# Mutating an antibody Fv against ribosome-binding factor A

The target is ribosome-binding factor A from unclassified Chloroflexota.

Target sequence: MPSVARALRLAERIRQEIADLMLRDLADPRFQGLSVTDVRVDREFAFADVYVSAVEANEDRREEMLKALEGARGHVRHELAARIPLRTFPQVRFHWDPTPERAERLESLIDQLKDAGQGTRPAEKNG

Starting Fv, numbered sequentially along each chain: VH: EVQLVESGGGLVQPGGSLRLSCAASGFTIRYYFMHWVRQAPGKGLEWVAYIYAYSGDTSYADSVKGRFTISADTSKNTAYLQMNSLRAEDTAVYYCARSNGPYSEDLGYWGQGTLVTVSS VL: DIQMTQSPSSLSASVGDRVTITCRASQSIGNNLAWYQQKPGKAPKLLIYSASSLQSGVPSRFSGSRSGTDFTLTISSLQPEDFATYYCQQFSFETDYYTFGQGTKVEIK

Modelled complex:
Amino acid sequence: MPSVARALRLAERIRQEIADLMLRDLADPRFQGLSVTDVRVDREFAFADVYVSAVEANEDRREEMLKALEGARGHVRHELAARIPLRTFPQVRFHWDPTPERAERLESLIDQLKDAGQGTRPAEKNG
Amino acid sequence: EVQLVESGGGLVQPGGSLRLSCAASGFTIRYYFMHWVRQAPGKGLEWVAYIYAYSGDTSYADSVKGRFTISADTSKNTAYLQMNSLRAEDTAVYYCARSNGPYSEDLGYWGQGTLVTVSS
Amino acid sequence: DIQMTQSPSSLSASVGDRVTITCRASQSIGNNLAWYQQKPGKAPKLLIYSASSLQSGVPSRFSGSRSGTDFTLTISSLQPEDFATYYCQQFSFETDYYTFGQGTKVEIK
Repeated sequence: MPSVARALRLAERIRQEIADLMLRDLADPRFQGLSVTDVRVDREFAFADVYVSAVEANEDRREEMLKALEGARGHVRHELAARIPLRTFPQVRFHWDPTPERAERLESLIDQLKDAGQGTRPAEKNG
Repeated sequence: EVQLVESGGGLVQPGGSLRLSCAASGFTIRYYFMHWVRQAPGKGLEWVAYIYAYSGDTSYADSVKGRFTISADTSKNTAYLQMNSLRAEDTAVYYCARSNGPYSEDLGYWGQGTLVTVSS
Repeated sequence: DIQMTQSPSSLSASVGDRVTITCRASQSIGNNLAWYQQKPGKAPKLLIYSASSLQSGVPSRFSGSRSGTDFTLTISSLQPEDFATYYCQQFSFETDYYTFGQGTKVEIK
């Protein structure tokens, strides 16, 4: 049975490995200022949805960054698969993070994940 | 400070049952992977089970599958291990452990352990 | 099932020695390996996670590395408090399962 726990754990590990790739291996100037804000993985491990943002990005800059990420999609998936062994590694998809509603979306998606089979991280409780 | 306190260990006959408790403080168990790991006298570590209380998902070692049940009561911030059909080879110190972070694969925090002895 | 073969099973060393302990995985586990230290009568303590990342509060004389399916824990200069048993531990995303190595006892020479 696919599990929410497995999807959430894999999503967090992919988020960590992509952050490391951007720091060390993807030194493309088009990625400067880009950060990964969330990763979601479905319970069947078919897709890894990667959400990104940048502090100073206007609309043209955002489009440029996404186009560059889409061009790098195959390389990113290849590098992730080498770091995280699975029989079949998920397909990677990039999205711009809709920052103003992120917290509400995460709680709602965790509840939906139990019914729909896509994993996402619960918000960490900070004191 | 994160603290895990196991209880419920003791002497039990083969075929008997026992329930271990892991009372947690300093964090909310709902969002962490809670584990049981055991160590037979003079032997190495053996992972037993985990629960992710938020989703209710569990995983078990083959050696205990069908006999042991891990559960959590988030209102009491406590994890449990129900052990049924106990065998002599289940004799061990049972540790409760928490993942290092909410989704980590490693075991960053451990309790003191509780001894379970299964003998006639 | 993924088997973890830890070696040596024991070793004797003196304070100040460089100590190396290895674990070999029976198949690729990526960086999904942790190292633990356990002293008699005590719970294990996490030293290294994700093959090479040092846990907070662990002395820098401890380090971990990976070459393929071979993982190494190194203590660069052994201290009196380092005499203990060391375990590696893997996790598999595929099976959702944990396995420990058999342990390596580090004894005073």

All structures and binding changes here are computed predictions, not experimental observations.

## Step 1: VH D57M

What happens when methionine replaces this CDR-H2 aspartate?

Prediction: The Fv is expected to bind far worse. VH Asp57 packs against target Ser3 and Ala5 and hydrogen-bonds to the backbone of Val4 and Ala5, where a helix begins. Methionine yields no reliable pose, probably because it cannot replace a carboxylate capping the helix's exposed NH groups. The starting design remains the baseline.

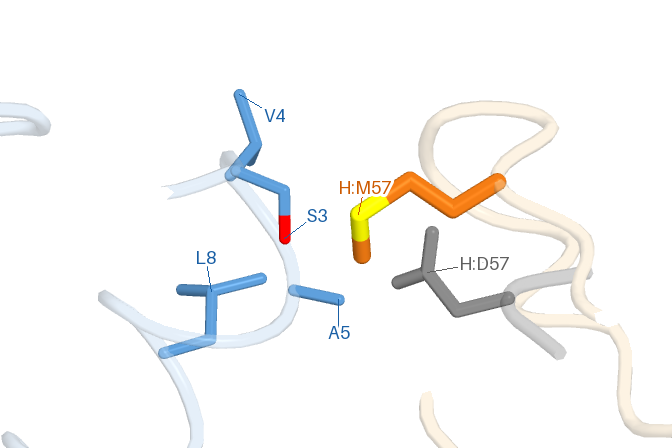
VH D57M beside target Ser3, Val4, Ala5 and Leu8, with the old side chain gray, the new one orange and target residues blue. The close-ups each come from a single predicted structure, whose polar contacts are dashed; the text counts only contacts that most of the models share.

## Step 2: VH Y31S + VL N32T

How do smaller hydroxyl side chains fare in CDR-H1 and CDR-L1?

Prediction: The modelled interface improves, making this the new baseline. VH Ser31 gives up tyrosine's packing on target Pro122, and VL Thr32 only grazes target Arg13, which asparagine hydrogen-bonds. VL Asp96 also loses its salt bridge to target Arg9. These losses do not explain the gain, and neither mutation can be credited alone.

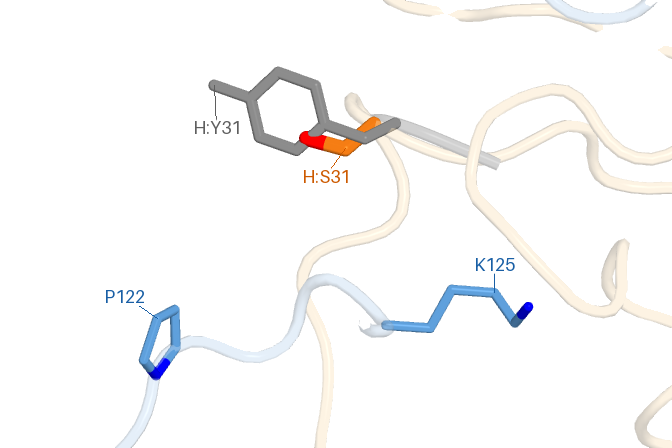
VH Y31S, shown with target Pro122 and Lys125.

## Step 3: VL F93Y + VL D96N

What follows from adding a hydroxyl and removing a charge in CDR-L3?

Prediction: The pair is predicted to bind worse and is dropped. VL Tyr93 keeps most of phenylalanine's contacts but trades target Arg13 for Leu86, while VL Asn96 still lies against target Arg6. The pose moves, and VL Glu94 loses its backbone hydrogen bond to Arg6. Either a hydroxyl among hydrophobic residues or a missing negative charge near arginines could be responsible.

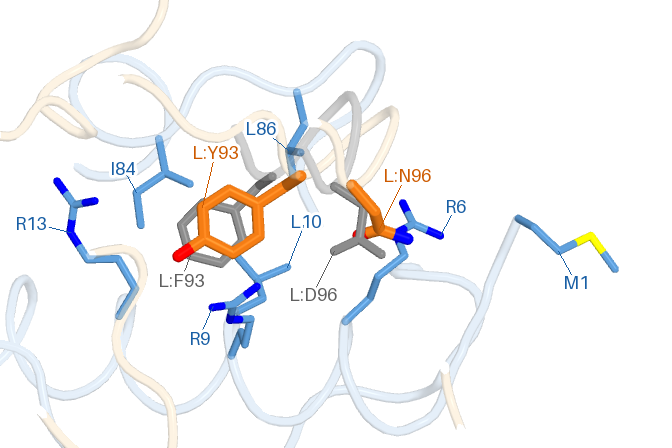
VL F93Y + VL D96N amid target Arg6, Arg9, Leu10, Arg13, Ile84 and Leu86.

## Step 4: VL S50N

Does an amide in place of this CDR-L2 serine matter?

Prediction: Modelled binding is about the same, so the baseline stands. VL Ser50 only brushes target Arg13, whereas asparagine hydrogen-bonds to it in a shifted pose. The new bond may merely repay the cost of displacing water.

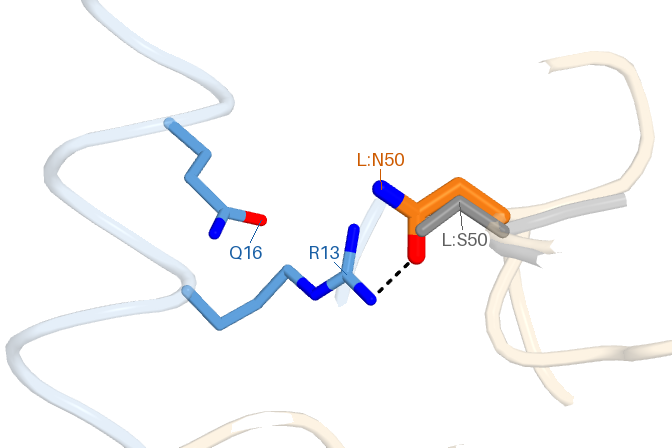
VL S50N with target Arg13 and Gln16.

## Step 5: VL G30D

How does CDR-L1 respond to aspartate in place of glycine?

Prediction: The modelled interface deteriorates sharply, and glycine stays. VL Gly30 lightly touches target Arg83 and Pro85, where a helix gives way to a loop. Despite the nearby positive charge, aspartate produces no dependable pose. The loop may need glycine's flexibility, or the site may suit a carboxylate poorly.

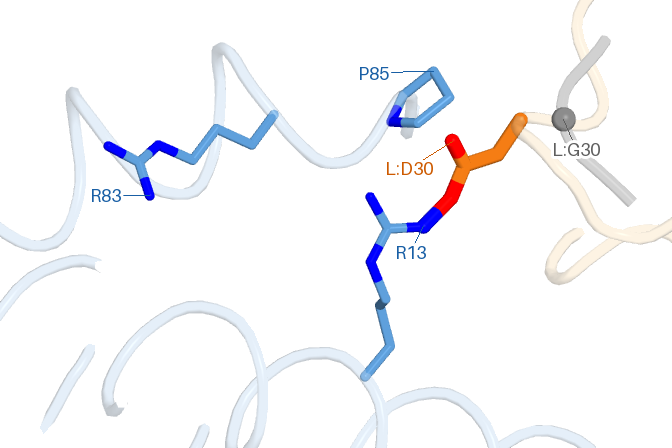
VL G30D near target Arg13, Arg83 and Pro85.

## Step 6: VL N31T

What about threonine at the next CDR-L1 position?

Prediction: This variant is predicted to bind better and becomes the baseline. VL Asn31 hardly reaches target Arg13 and Arg83. Threonine hydrogen-bonds to Arg13, and its backbone bonds to the backbone of Arg83. Its short, branched side chain plausibly settles the loop where it can link two target helices.

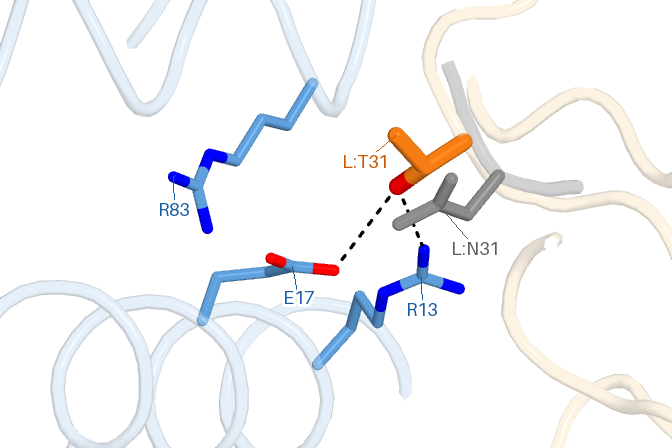
VL N31T with target Arg13, Glu17 and Arg83.

## Step 7: VL I29S

What does exchanging a CDR-L1 isoleucine for serine do?

Prediction: The modelled interface deteriorates, so isoleucine is kept. VL Ile29 only skims target Arg83 and Pro85, and serine skims Pro85 alone. Yet the pose shifts, breaking the backbone hydrogen bonds from VL Thr31 to target Arg83 and from VL Glu94 to target Arg6. Isoleucine's hydrophobic bulk probably supports the loops from within.

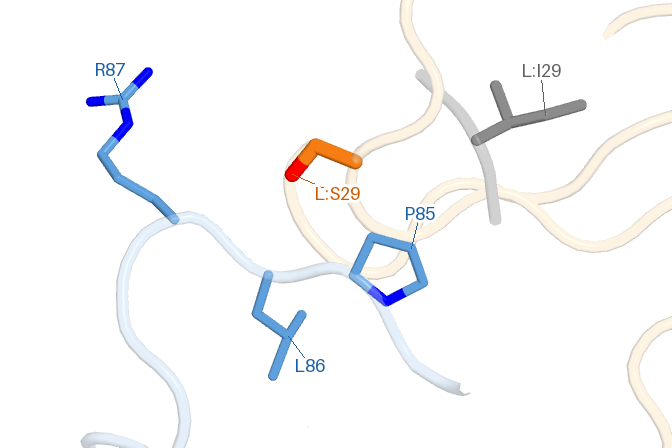
VL I29S with target Pro85, Leu86 and Arg87, the old binder overlaid on the new pose.

## Step 8: VH Y52N

How does a short amide compare with this CDR-H2 ring?

Prediction: Asparagine is expected to bind worse and is not kept. VH Tyr52 packs on target Ala5, which asparagine scarcely touches. In the altered pose, VH Tyr103 and Ser104 lose backbone hydrogen bonds to target Arg9, while VH Tyr54 gains packing on target Leu8 and VL Asp96 regains its Arg9 salt bridge. A polar amide seems a poor partner for alanine's methyl group.

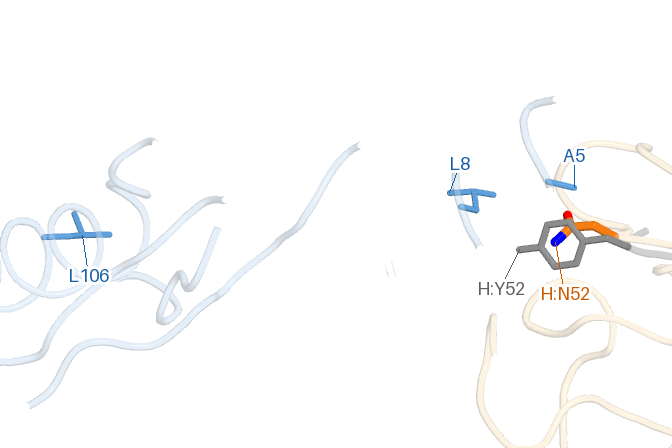
VH Y52N with target Ala5, Leu8 and Leu106.

## Step 9: VH Y52Q

And a longer amide at the same position?

Prediction: Glutamine, too, is predicted to bind worse, leaving the baseline unchanged. It preserves packing on target Ala5, and VH Tyr54 again meets target Leu8, but the same two bonds to target Arg9 disappear. Reaching Ala5 is apparently not enough.

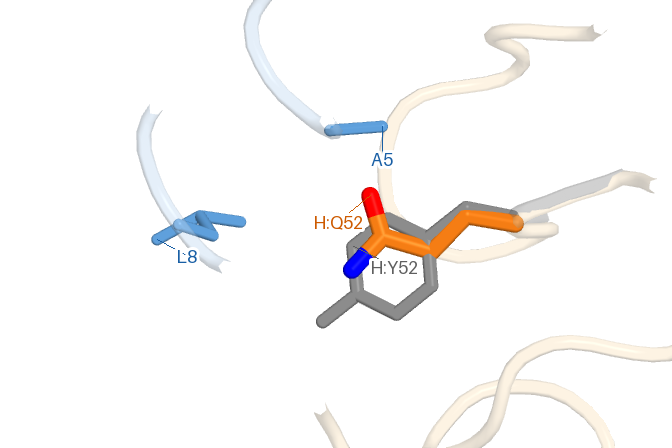
VH Y52Q with target Ala5 and Leu8, the old binder overlaid on the new pose.

## Step 10: VH S55T

What is an extra methyl group worth here in CDR-H2?

Prediction: The modelled interface is essentially unchanged, and serine stays. Both side chains rest against target Val4, so the methyl appears to be tolerated without adding much.

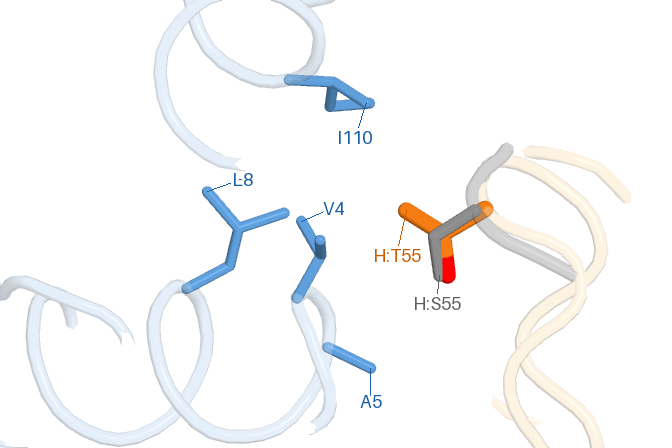
VH S55T with target Val4, Ala5, Leu8 and Ile110.

## Step 11: VH E105D

What happens when this CDR-H3 acid is shortened by one carbon?

Prediction: The Fv is predicted to bind worse, so glutamate remains. Both acids form a salt bridge with target Arg13, but aspartate shifts the pose. VH Tyr103 and Ser104 lose their backbone bonds to target Arg9, although VH Tyr50 and VL Asp96 pick up contacts with it. The shorter side chain may keep its bridge at the expense of the surrounding fit.

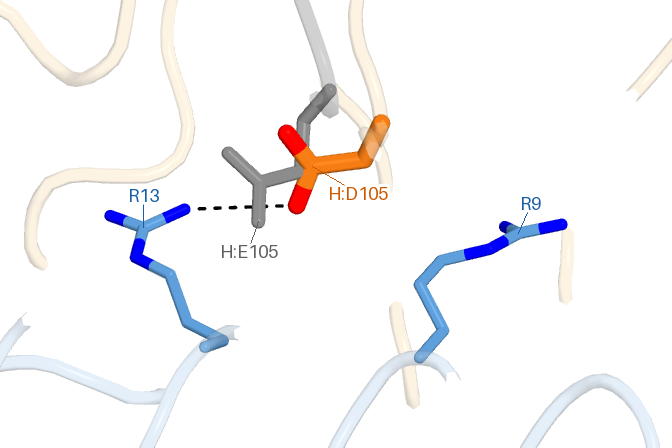
VH E105D with target Arg9 and Arg13.

## Step 12: VH Y52L

How does an aliphatic side chain fare in place of the CDR-H2 tyrosine?

Prediction: The modelled interface improves, and leucine joins the baseline. Like tyrosine, it packs on target Ala5. As the pose adjusts, VH Tyr50 packs on target Arg9, VH Tyr54 meets target Leu8, and VL Thr31 adds a bond to the target Arg83 backbone. VH Tyr103, VH Ser104 and VL Tyr98 lose hydrogen bonds to Arg9.

Both amides also lose the two VH bonds and gain the Leu8 contact, so those changes cannot explain the difference. Leucine's compact, nonpolar surface likely suits Ala5 better.

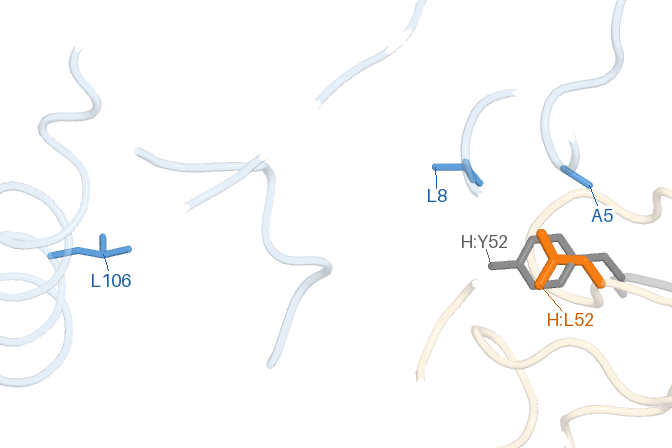
VH Y52L with target Ala5, Leu8 and Leu106.

## Step 13: VH P102I

Does replacing the CDR-H3 proline with isoleucine change anything?

Prediction: Binding is expected to be much the same, and proline is retained. VH Pro102 just brushes target Glu12, while isoleucine packs on target Gln112. This contact outside the main site seems to add little.

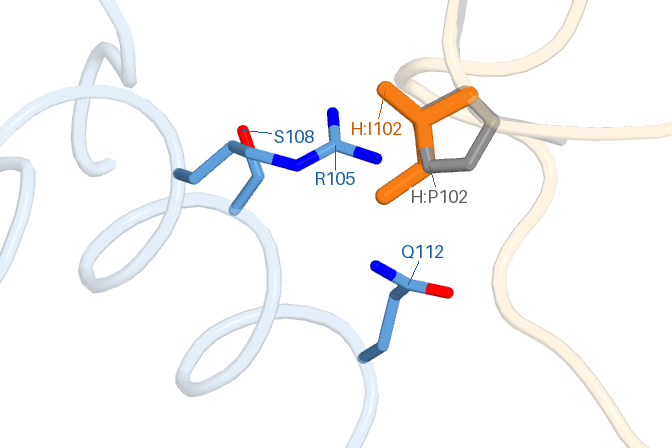
VH P102I with target Arg105, Ser108 and Gln112, the old binder overlaid on the new pose.

## Step 14: VH Y50L + VL G30N

What comes of pairing a CDR-H2 leucine with a CDR-L1 asparagine?

Prediction: The modelled interface deteriorates, so neither is kept. VH Leu50 largely loses tyrosine's packing on target Arg9. Where glycine makes only glancing contact, VL Asn30 packs along target Ala82 to Pro85 and hydrogen-bonds to the Ala81 and Ile84 backbone. The pose shifts, bringing VL Thr32 and Phe93 against target Pro85. The lost ring or the lost glycine may outweigh these gains, but their effects cannot be separated.

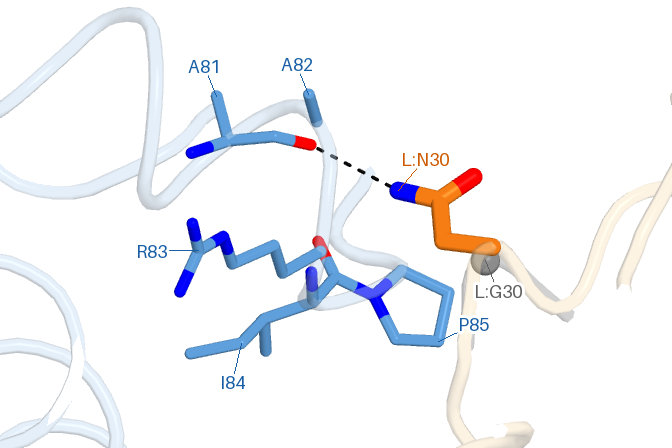
VL G30N beside target Ala81 to Pro85, the old binder overlaid on the new pose.

## What this target wants from a binder

The best design carries VH Y31S + VH Y52L + VL N31T + VL N32T. It has a confidently modelled interface and is predicted to bind far better than the starting Fv.

Its sequence is: VH: EVQLVESGGGLVQPGGSLRLSCAASGFTIRSYFMHWVRQAPGKGLEWVAYILAYSGDTSYADSVKGRFTISADTSKNTAYLQMNSLRAEDTAVYYCARSNGPYSEDLGYWGQGTLVTVSS VL: DIQMTQSPSSLSASVGDRVTITCRASQSIGTTLAWYQQKPGKAPKLLIYSASSLQSGVPSRFSGSRSGTDFTLTISSLQPEDFATYYCQQFSFETDYYTFGQGTKVEIK

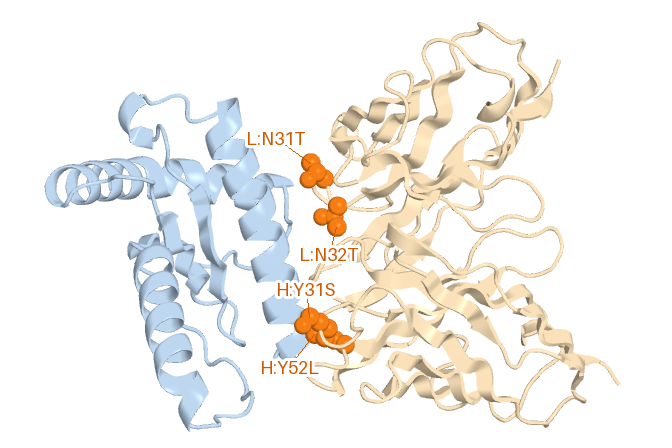
The final complex, with the target pale blue, the binder pale orange and side chains that differ from the start as orange spheres.

At the start of the target's first helix, the predictions favor aspartate at VH 57 to bond with the backbone, and nonpolar leucine at VH 52 against Ala5. Serine or threonine serves at VH 55.

Further along, the modelled interface meets target arginines with rings and acids. VH Phe33, VH Tyr50 and VL Phe91 pack on Arg9, which forms a salt bridge with VL Asp96, while Arg13 pairs with a full-length glutamate at VH 105. VL Phe93 covers target Leu10 and Ile84, and VL Glu94 links target Arg6 and Arg87. In CDR-L1, the predictions favor isoleucine at VL 29, glycine at VL 30 and threonine at VL 31, the last joining target Arg13 and Arg83.

They disfavor methionine at VH 57, amides at VH 52, a shorter acid at VH 105, serine at VL 29 and aspartate at VL 30. Extra contacts alone, as at VL 50 and VH 102, bring no clear predicted gain.